Designing a minibinder for the citrate lyase acyl carrier protein of Cronobacter sakazakii

Target, the acyl carrier protein: MKIVKEALAGTAESSDLMVKIAPAAGELEIEIYSDVIKQFGDQIRRVVKETLAAMEVYEGLVIIEDKGALDCVIRARLQSAVLRACEAQPLRWEALK

Starting binder, 63 residues: QNSDEELERFKRRALELIEKYNPDFAEEFKRFAEDSDRLSVLIFLHTVIPDLSYEEILKEILQ

Here is the predicted structure of the unmutated complex.
Amino acid sequence: MKIVKEALAGTAESSDLMVKIAPAAGELEIEIYSDVIKQFGDQIRRVVKETLAAMEVYEGLVIIEDKGALDCVIRARLQSAVLRACEAQPLRWEALK
Amino acid sequence: QNSDEELERFKRRALELIEKYNPDFAEEFKRFAEDSDRLSVLIFLHTVIPDLSYEEILKEILQ
């Protein structure tokens, strides 16, 4: 999927996260800020990278501001932000793993 | 057109489905859903009920 505009998903509340997405040519840049980065930083990075790879996102700026969200919340907010940032395509359920 | 009532019905049905298949996520869903649209809710459901396809989830909610 191609990031073509800025988009947001989520909230700044505890147990949630804010996802900010913007276009960037030639690379995928992922910035992760989390209240639990020391305890769960590697797990958060893995979930974010897996989600973006499953959606075939290879370029863009993705900024995560996490307040201790569960993995399912991270996946849901991130996928929502990606879909909002892409040109409308028929939704491919297989791409939302 | 007015979709606010339809969104709240969709969320209520989604909570019922979570309570049936994976009730441990019911409280997390209630918090998540307050600031979520239909797409975000649908993705959350599939994440916590992976044995159901998106089509099966939609069929359950819209009946």

The site is largely helical. The binder's second and third helices lie against the target from Leu70 to Arg84, a stretch that mixes nonpolar side chains with arginines. The binder loop between them also approaches target Thr11 and Glu13, and helix 4 meets target Trp93 and Leu96. All structures here are modeled, and every verdict on binding is a prediction drawn from them, not a measurement.

Each design mutates the incumbent, the best binder so far, and is compared with it.

In the starting binder, Glu28 in helix 2 touches target Leu70 and Val73, Ile43 in helix 3 touches target Ala76 and Gln79, and Glu55 in helix 4 has no regular partner. Does Glu28→Val/Ile43→Asn/Glu55→Phe affect how it binds? It seems to: predicted binding weakens. No reliable bound arrangement emerges. Polar asparagine may suit the surface around target Ala76 poorly, though any of the mutations could be responsible.

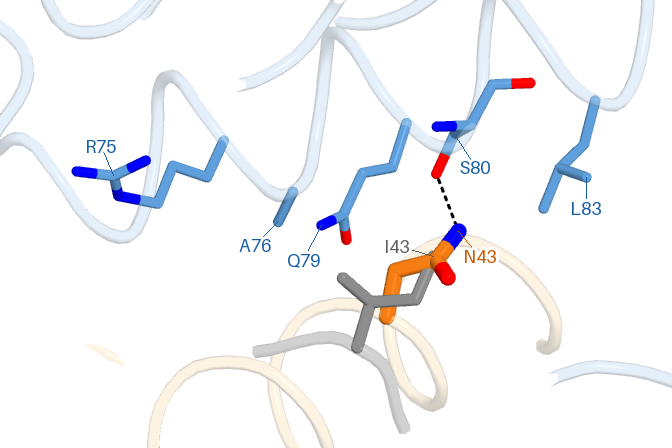
Ile43→Asn near target Ala76, Gln79 and Leu83, with the old side chain gray, the new one orange and target residues blue. The close-ups each come from a single predicted structure, whose polar contacts are dashed; the text follows the consensus of the predictions, so the two can differ.

Binder Phe32 in helix 2 rests on target Val73, Ala76 and Arg77, the loop's Asp37 forms a salt bridge with target Arg84, and Tyr54 in helix 4 meets target Trp93 and Leu96. Gain, loss or no change from Phe32→Trp/Asp37→Glu/Tyr54→Val? A predicted loss. The binder's placement becomes uncertain. Each mutation resizes a contacting side chain, which may spoil the fit even though charge is preserved.

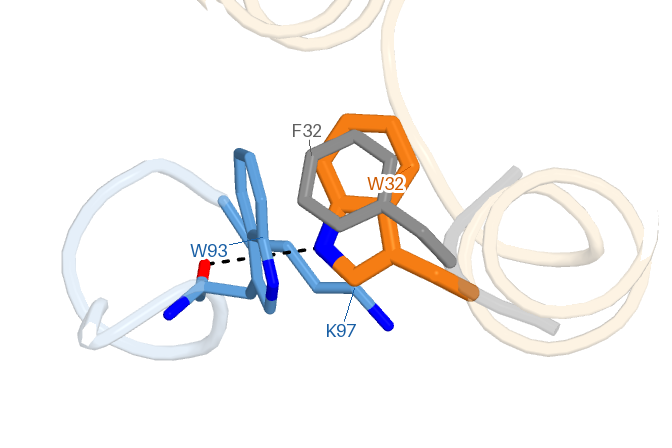
Phe32→Trp with target Trp93 and Lys97, the old binder overlaid on the new pose.

Thr47 and Val48 in binder helix 3 both touch target Cys72, while binder Glu55 has no lasting contact. Does Thr47→Asp/Val48→Met/Glu55→Met cost anything in binding? Yes, predicted binding falls, and the model finds no convincing complex. Burying a charge beside the cysteine could be costly, as could crowding it with methionine.

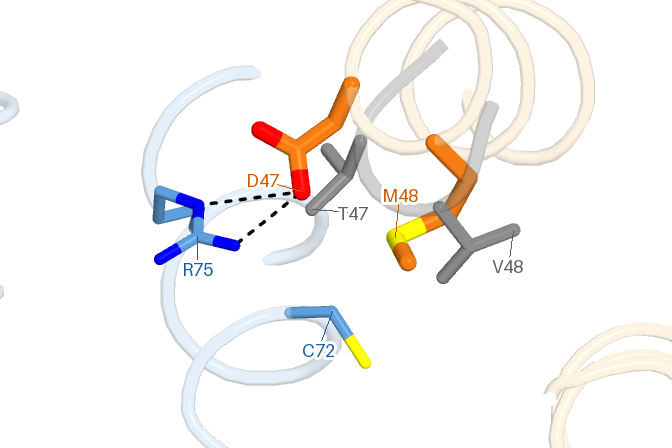
Thr47→Asp/Val48→Met beside target Cys72 and Arg75.

Binder Ser40 in helix 3 hydrogen-bonds to target Ser80, while binder Glu28 covers target Leu70 and Val73, and binder Tyr54 covers target Trp93 and Leu96. What is the expected outcome of Glu28→Trp/Ser40→Tyr/Tyr54→Leu? Probably diminished binding, though with some doubt, and the starting binder stays the incumbent. The new rings may be too bulky, but there is no dependable structure to confirm it.

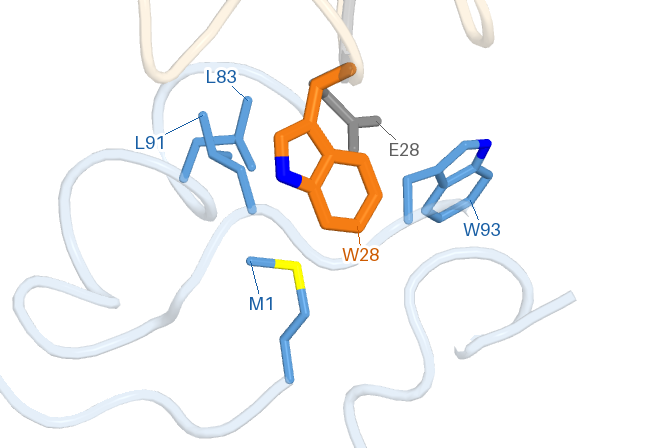
Glu28→Trp with target Leu83, Leu91 and Trp93, the old binder overlaid on the new pose.

Asp35 in the binder loop touches target Thr11, makes a backbone hydrogen bond with target Arg77 and lies near the like charge of target Glu13. Binder Ile43 meets target Ala76 and Gln79, and binder Tyr54 meets target Trp93 and Leu96. Does Asp35→His/Ile43→Val/Tyr54→Met affect binding? It seems to: predicted binding improves greatly, and this design becomes the incumbent.

His35 still touches target Thr11, Val43 keeps the isoleucine's partners, and Met54 has no consistent contact. Binder Ser40 gains a hydrogen bond to target Arg84, while binder Phe44 and Thr47 reach target Ala76 and Arg75, respectively. Histidine plausibly relieves the charge repulsion, and the smaller valine may let helix 3 settle closer, but the credit cannot be divided.

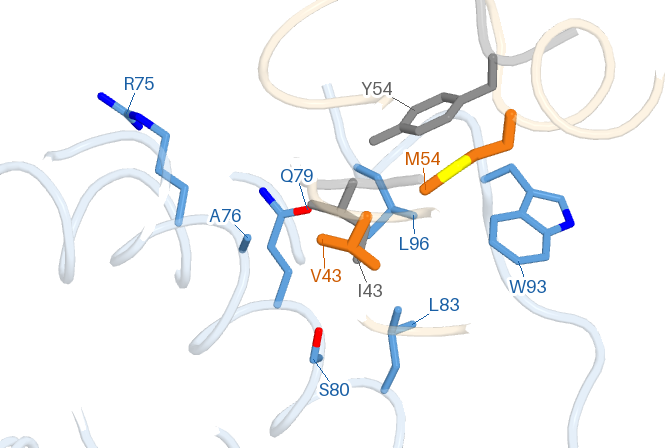
Ile43→Val/Tyr54→Met with target Ala76, Gln79, Trp93 and Leu96.

Glu5 in binder helix 1 has no regular target partner, and Phe25 in helix 2 leans on target Cys72. Gain, loss or no change from Glu5→Arg/Phe25→Lys? A large predicted loss. Arg5 remains unengaged and Lys25 still touches the cysteine. Binder Leu39 even gains target Trp93, and binder His46 and Pro50 form backbone hydrogen bonds with target Lys97, so the contacts do not explain the result.

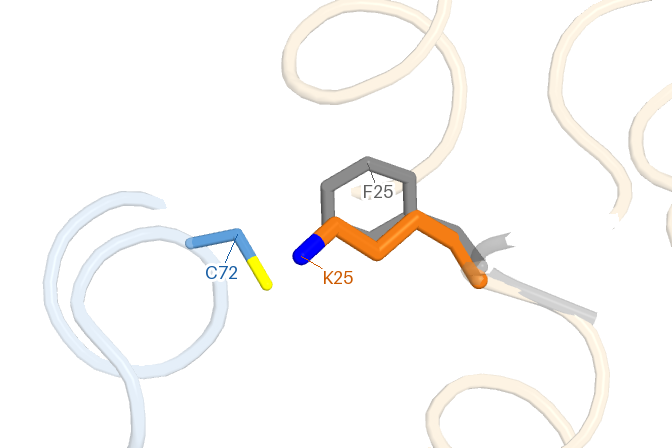
Phe25→Lys beside target Cys72.

Binder Asp37 pairs with target Arg84, while binder Glu55 has no steady partner. Does Asp37→Gln/Glu55→Tyr cost anything? Yes, predicted binding drops sharply, and the binder has no clear placement. Neutral glutamine cannot keep the salt bridge, a likely cause, although the tyrosine may contribute.

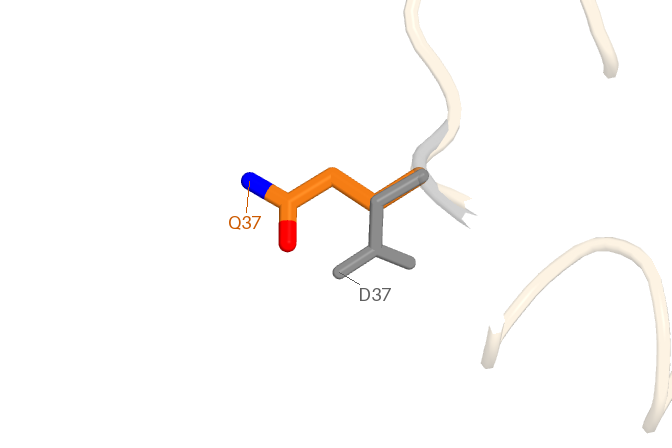
Asp37→Gln, the old binder overlaid on the new pose, with no target residue near enough to draw.

Binder Ser40 now hydrogen-bonds to target Ser80 and Arg84. What is the expected outcome of Ser40→Trp? Much weaker predicted binding, with no trustworthy bound structure. Here the mutation stands alone and takes the blame. A large, rigid ring probably cannot fit this polar spot or replace the serine's bonds.

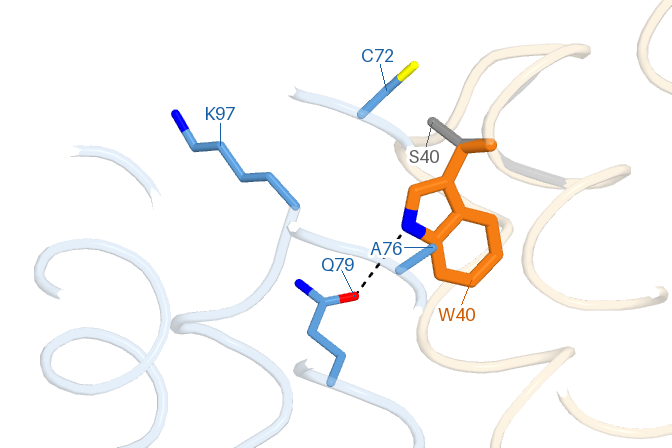
Ser40→Trp with target Cys72, Ala76 and Gln79, the old binder overlaid on the new pose.

Neither His46 in binder helix 3 nor Met54 in helix 4 touches the target consistently. Does His46→Tyr/Met54→Ile affect binding? It seems to: predicted binding weakens. Tyr46 lies against target Trp93, Leu96 and Lys97 and adds hydrogen bonds, while binder Ile54, Leu39 and Val43 also reach that tryptophan. However, binder Phe32 loses target Val73, and binder Thr47 loses target Cys72 and Arg75. The new contacts may draw the binder away from a patch that matters more.

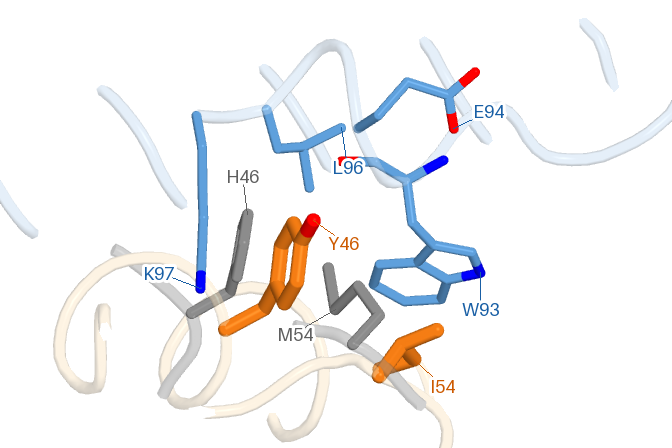
His46→Tyr/Met54→Ile with target Trp93, Leu96 and Lys97.

Binder Phe25, His35 and Leu39, the last in helix 3, touch target Cys72, Thr11 and Leu83, respectively. Gain, loss or no change from Phe25→Tyr/His35→Asp/Leu39→Gln? A large computed loss, leaving the complex poorly defined. Aspartate may restore the repulsion with target Glu13, and glutamine may weaken a nonpolar contact, but neither effect is isolated.

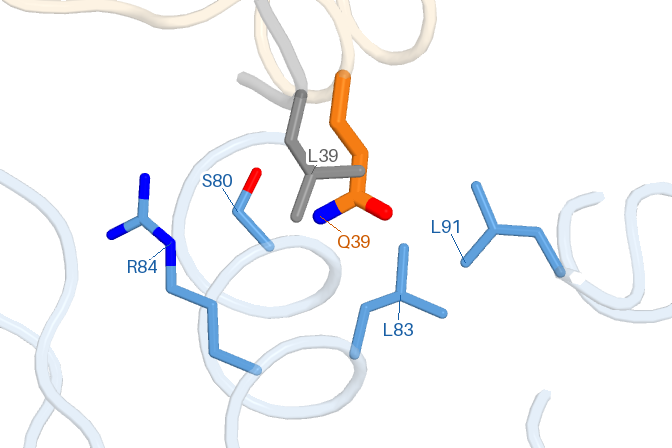
Leu39→Gln near target Ser80, Leu83, Arg84 and Leu91.

Binder Phe32 sits on target Val73, Ala76 and Arg77, binder His35 touches target Thr11, and binder His46 has no regular partner. Does Phe32→Tyr/His35→Lys/His46→Tyr cost anything? Yes, a great deal of predicted binding is lost. The model cannot place the binder reliably. Possibly the added hydroxyl at position 32 is hard to bury, or the lysine is repelled by target Arg77.

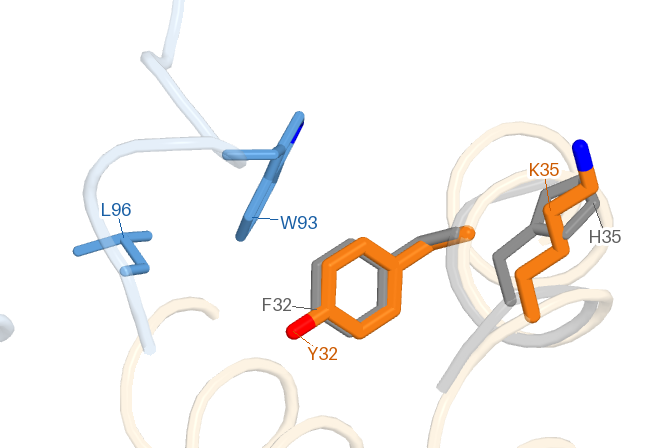
Phe32→Tyr/His35→Lys with target Trp93 and Leu96, the old binder overlaid on the new pose.

Binder Phe25 covers target Cys72, binder Phe32 covers target Val73, Ala76 and Arg77, and binder Met54 lacks a lasting contact. What is the expected outcome of Phe25→Tyr/Phe32→Glu/Met54→Val? Greatly diminished binding in the model, again without a settled arrangement. Trading a ring for a charge over nonpolar surface is a plausible cause. Every design that replaces Phe32 fares worse, though always alongside other mutations.

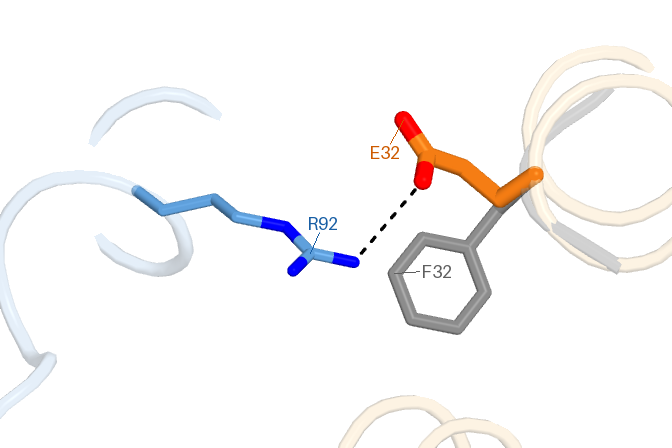
Phe32→Glu with target Arg92, the old binder overlaid on the new pose.

Binder Phe25 touches target Cys72, and binder Thr47 touches target Cys72 and Arg75. Does Phe25→Lys/Thr47→Val affect binding? It seems to: predicted binding improves greatly, and both mutations pass into the incumbent.

Lys25 keeps the cysteine contact. Val47 keeps the threonine's partners and adds target Ala76, while binder Val43 and His46 gain target Trp93. Valine resembles threonine with a methyl in place of the hydroxyl, which probably suits this nonpolar patch. Since Lys25 also appears in a much poorer design, valine is the likelier source of the gain, but neither is tested alone.

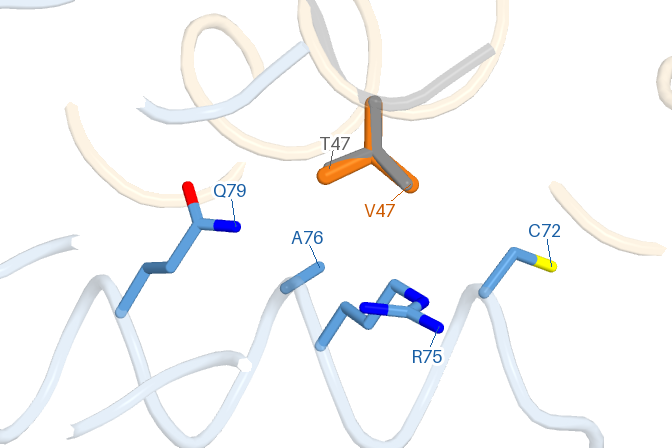
Thr47→Val among target Cys72, Arg75, Ala76 and Gln79.

Phe29 and Lys30 in binder helix 2 have no steady target partners, while Met54 touches target Trp93 in this incumbent. Gain, loss or no change from Phe29→Tyr/Lys30→Glu/Met54→Lys? Essentially no predicted change, so the incumbent stays. Tyr29 and Glu30 remain unengaged, and Lys54 meets target Leu91 and Trp93, its long chain perhaps standing in for methionine. Binder Glu6 gains a salt bridge with target Lys97 and binder Phe10 reaches target Leu96, but binder Val43 loses target Trp93.

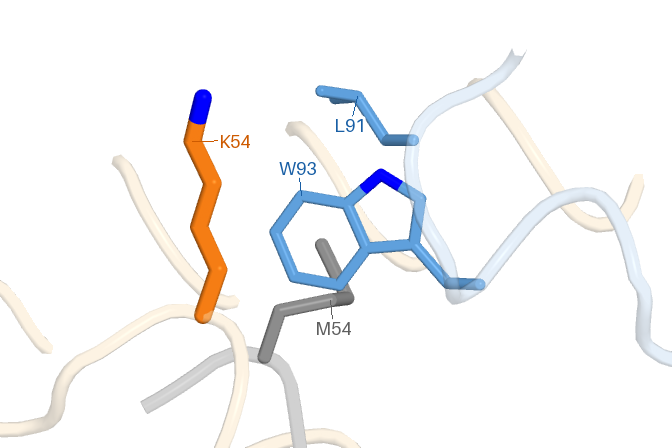
Met54→Lys beside target Leu91 and Trp93.

Binder Val47 nestles against target Cys72, Arg75 and Ala76. Does Val47→Ile cost anything? No, predicted binding holds about level, and the incumbent keeps its valine. Isoleucine touches the same residues, suggesting room for an extra carbon but little reward. Added hydrogen bonds, from binder Ser40 to target Ser80 and from the binder backbone at Met54 to target Glu94, bring no clear benefit.

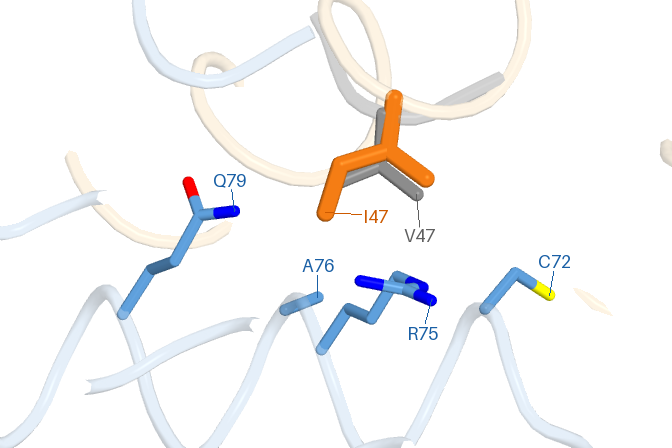
Val47→Ile among target Cys72, Arg75, Ala76 and Gln79.

The incumbent's Ser40 hydrogen-bonds to target Arg84. What is the expected outcome of Ser40→Glu? Slightly improved predicted binding, and the mutation is kept. Glu40 lies against target Arg84 and forms salt bridges with it and target Arg77. A flexible, acidic side chain seems to suit this basic spot where tryptophan does not. The cost of stripping water from the charges may keep the gain small.

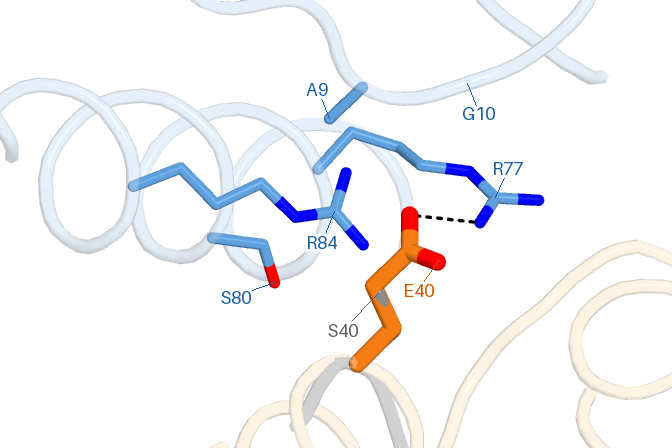
Ser40→Glu with target Arg77, Ser80 and Arg84.

That design is the best overall, with far better predicted binding than the start. It carries Phe25→Lys/Asp35→His/Ser40→Glu/Ile43→Val/Thr47→Val/Tyr54→Met.

Final binder: QNSDEELERFKRRALELIEKYNPDKAEEFKRFAEHSDRLEVLVFLHVVIPDLSMEEILKEILQ

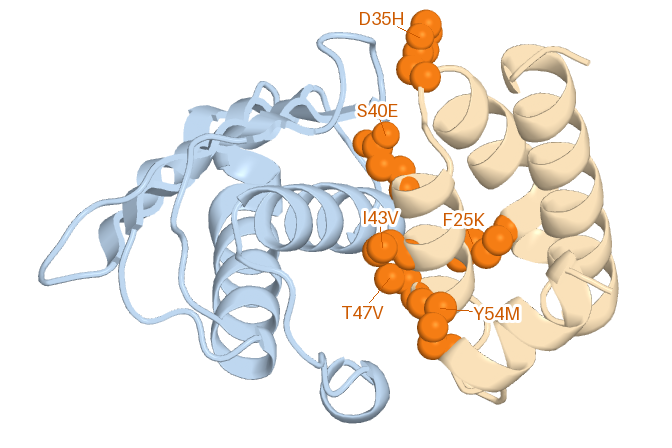
The whole final complex, with the target pale blue, the binder pale orange and side chains that differ from the start as orange spheres.

The predictions favor a binder that covers target Cys72, Val73 and Ala76 with closely fitting nonpolar side chains: phenylalanine at binder position 32, valine at 43, and valine or isoleucine at 47, supported by Phe44 and Val48. Beside this patch, they favor acidic residues at binder positions 37 and 40 facing the target's arginines, leucine at 39 against target Leu83, and histidine over aspartate at 35, near target Glu13. Binder position 54 appears to accept methionine or lysine against target Trp93. Only positions 40 and 47 are tested singly, so the other preferences are less certain.

The predictions argue against a bulky ring at binder position 40 and, more tentatively, against added polarity at 32, 39 or 43, a charge at 47, or removing the charge at 37. Extra contacts around target Trp93 and Lys97 do not guarantee better modeled binding, and appear a poor trade for those at target Cys72 and Val73.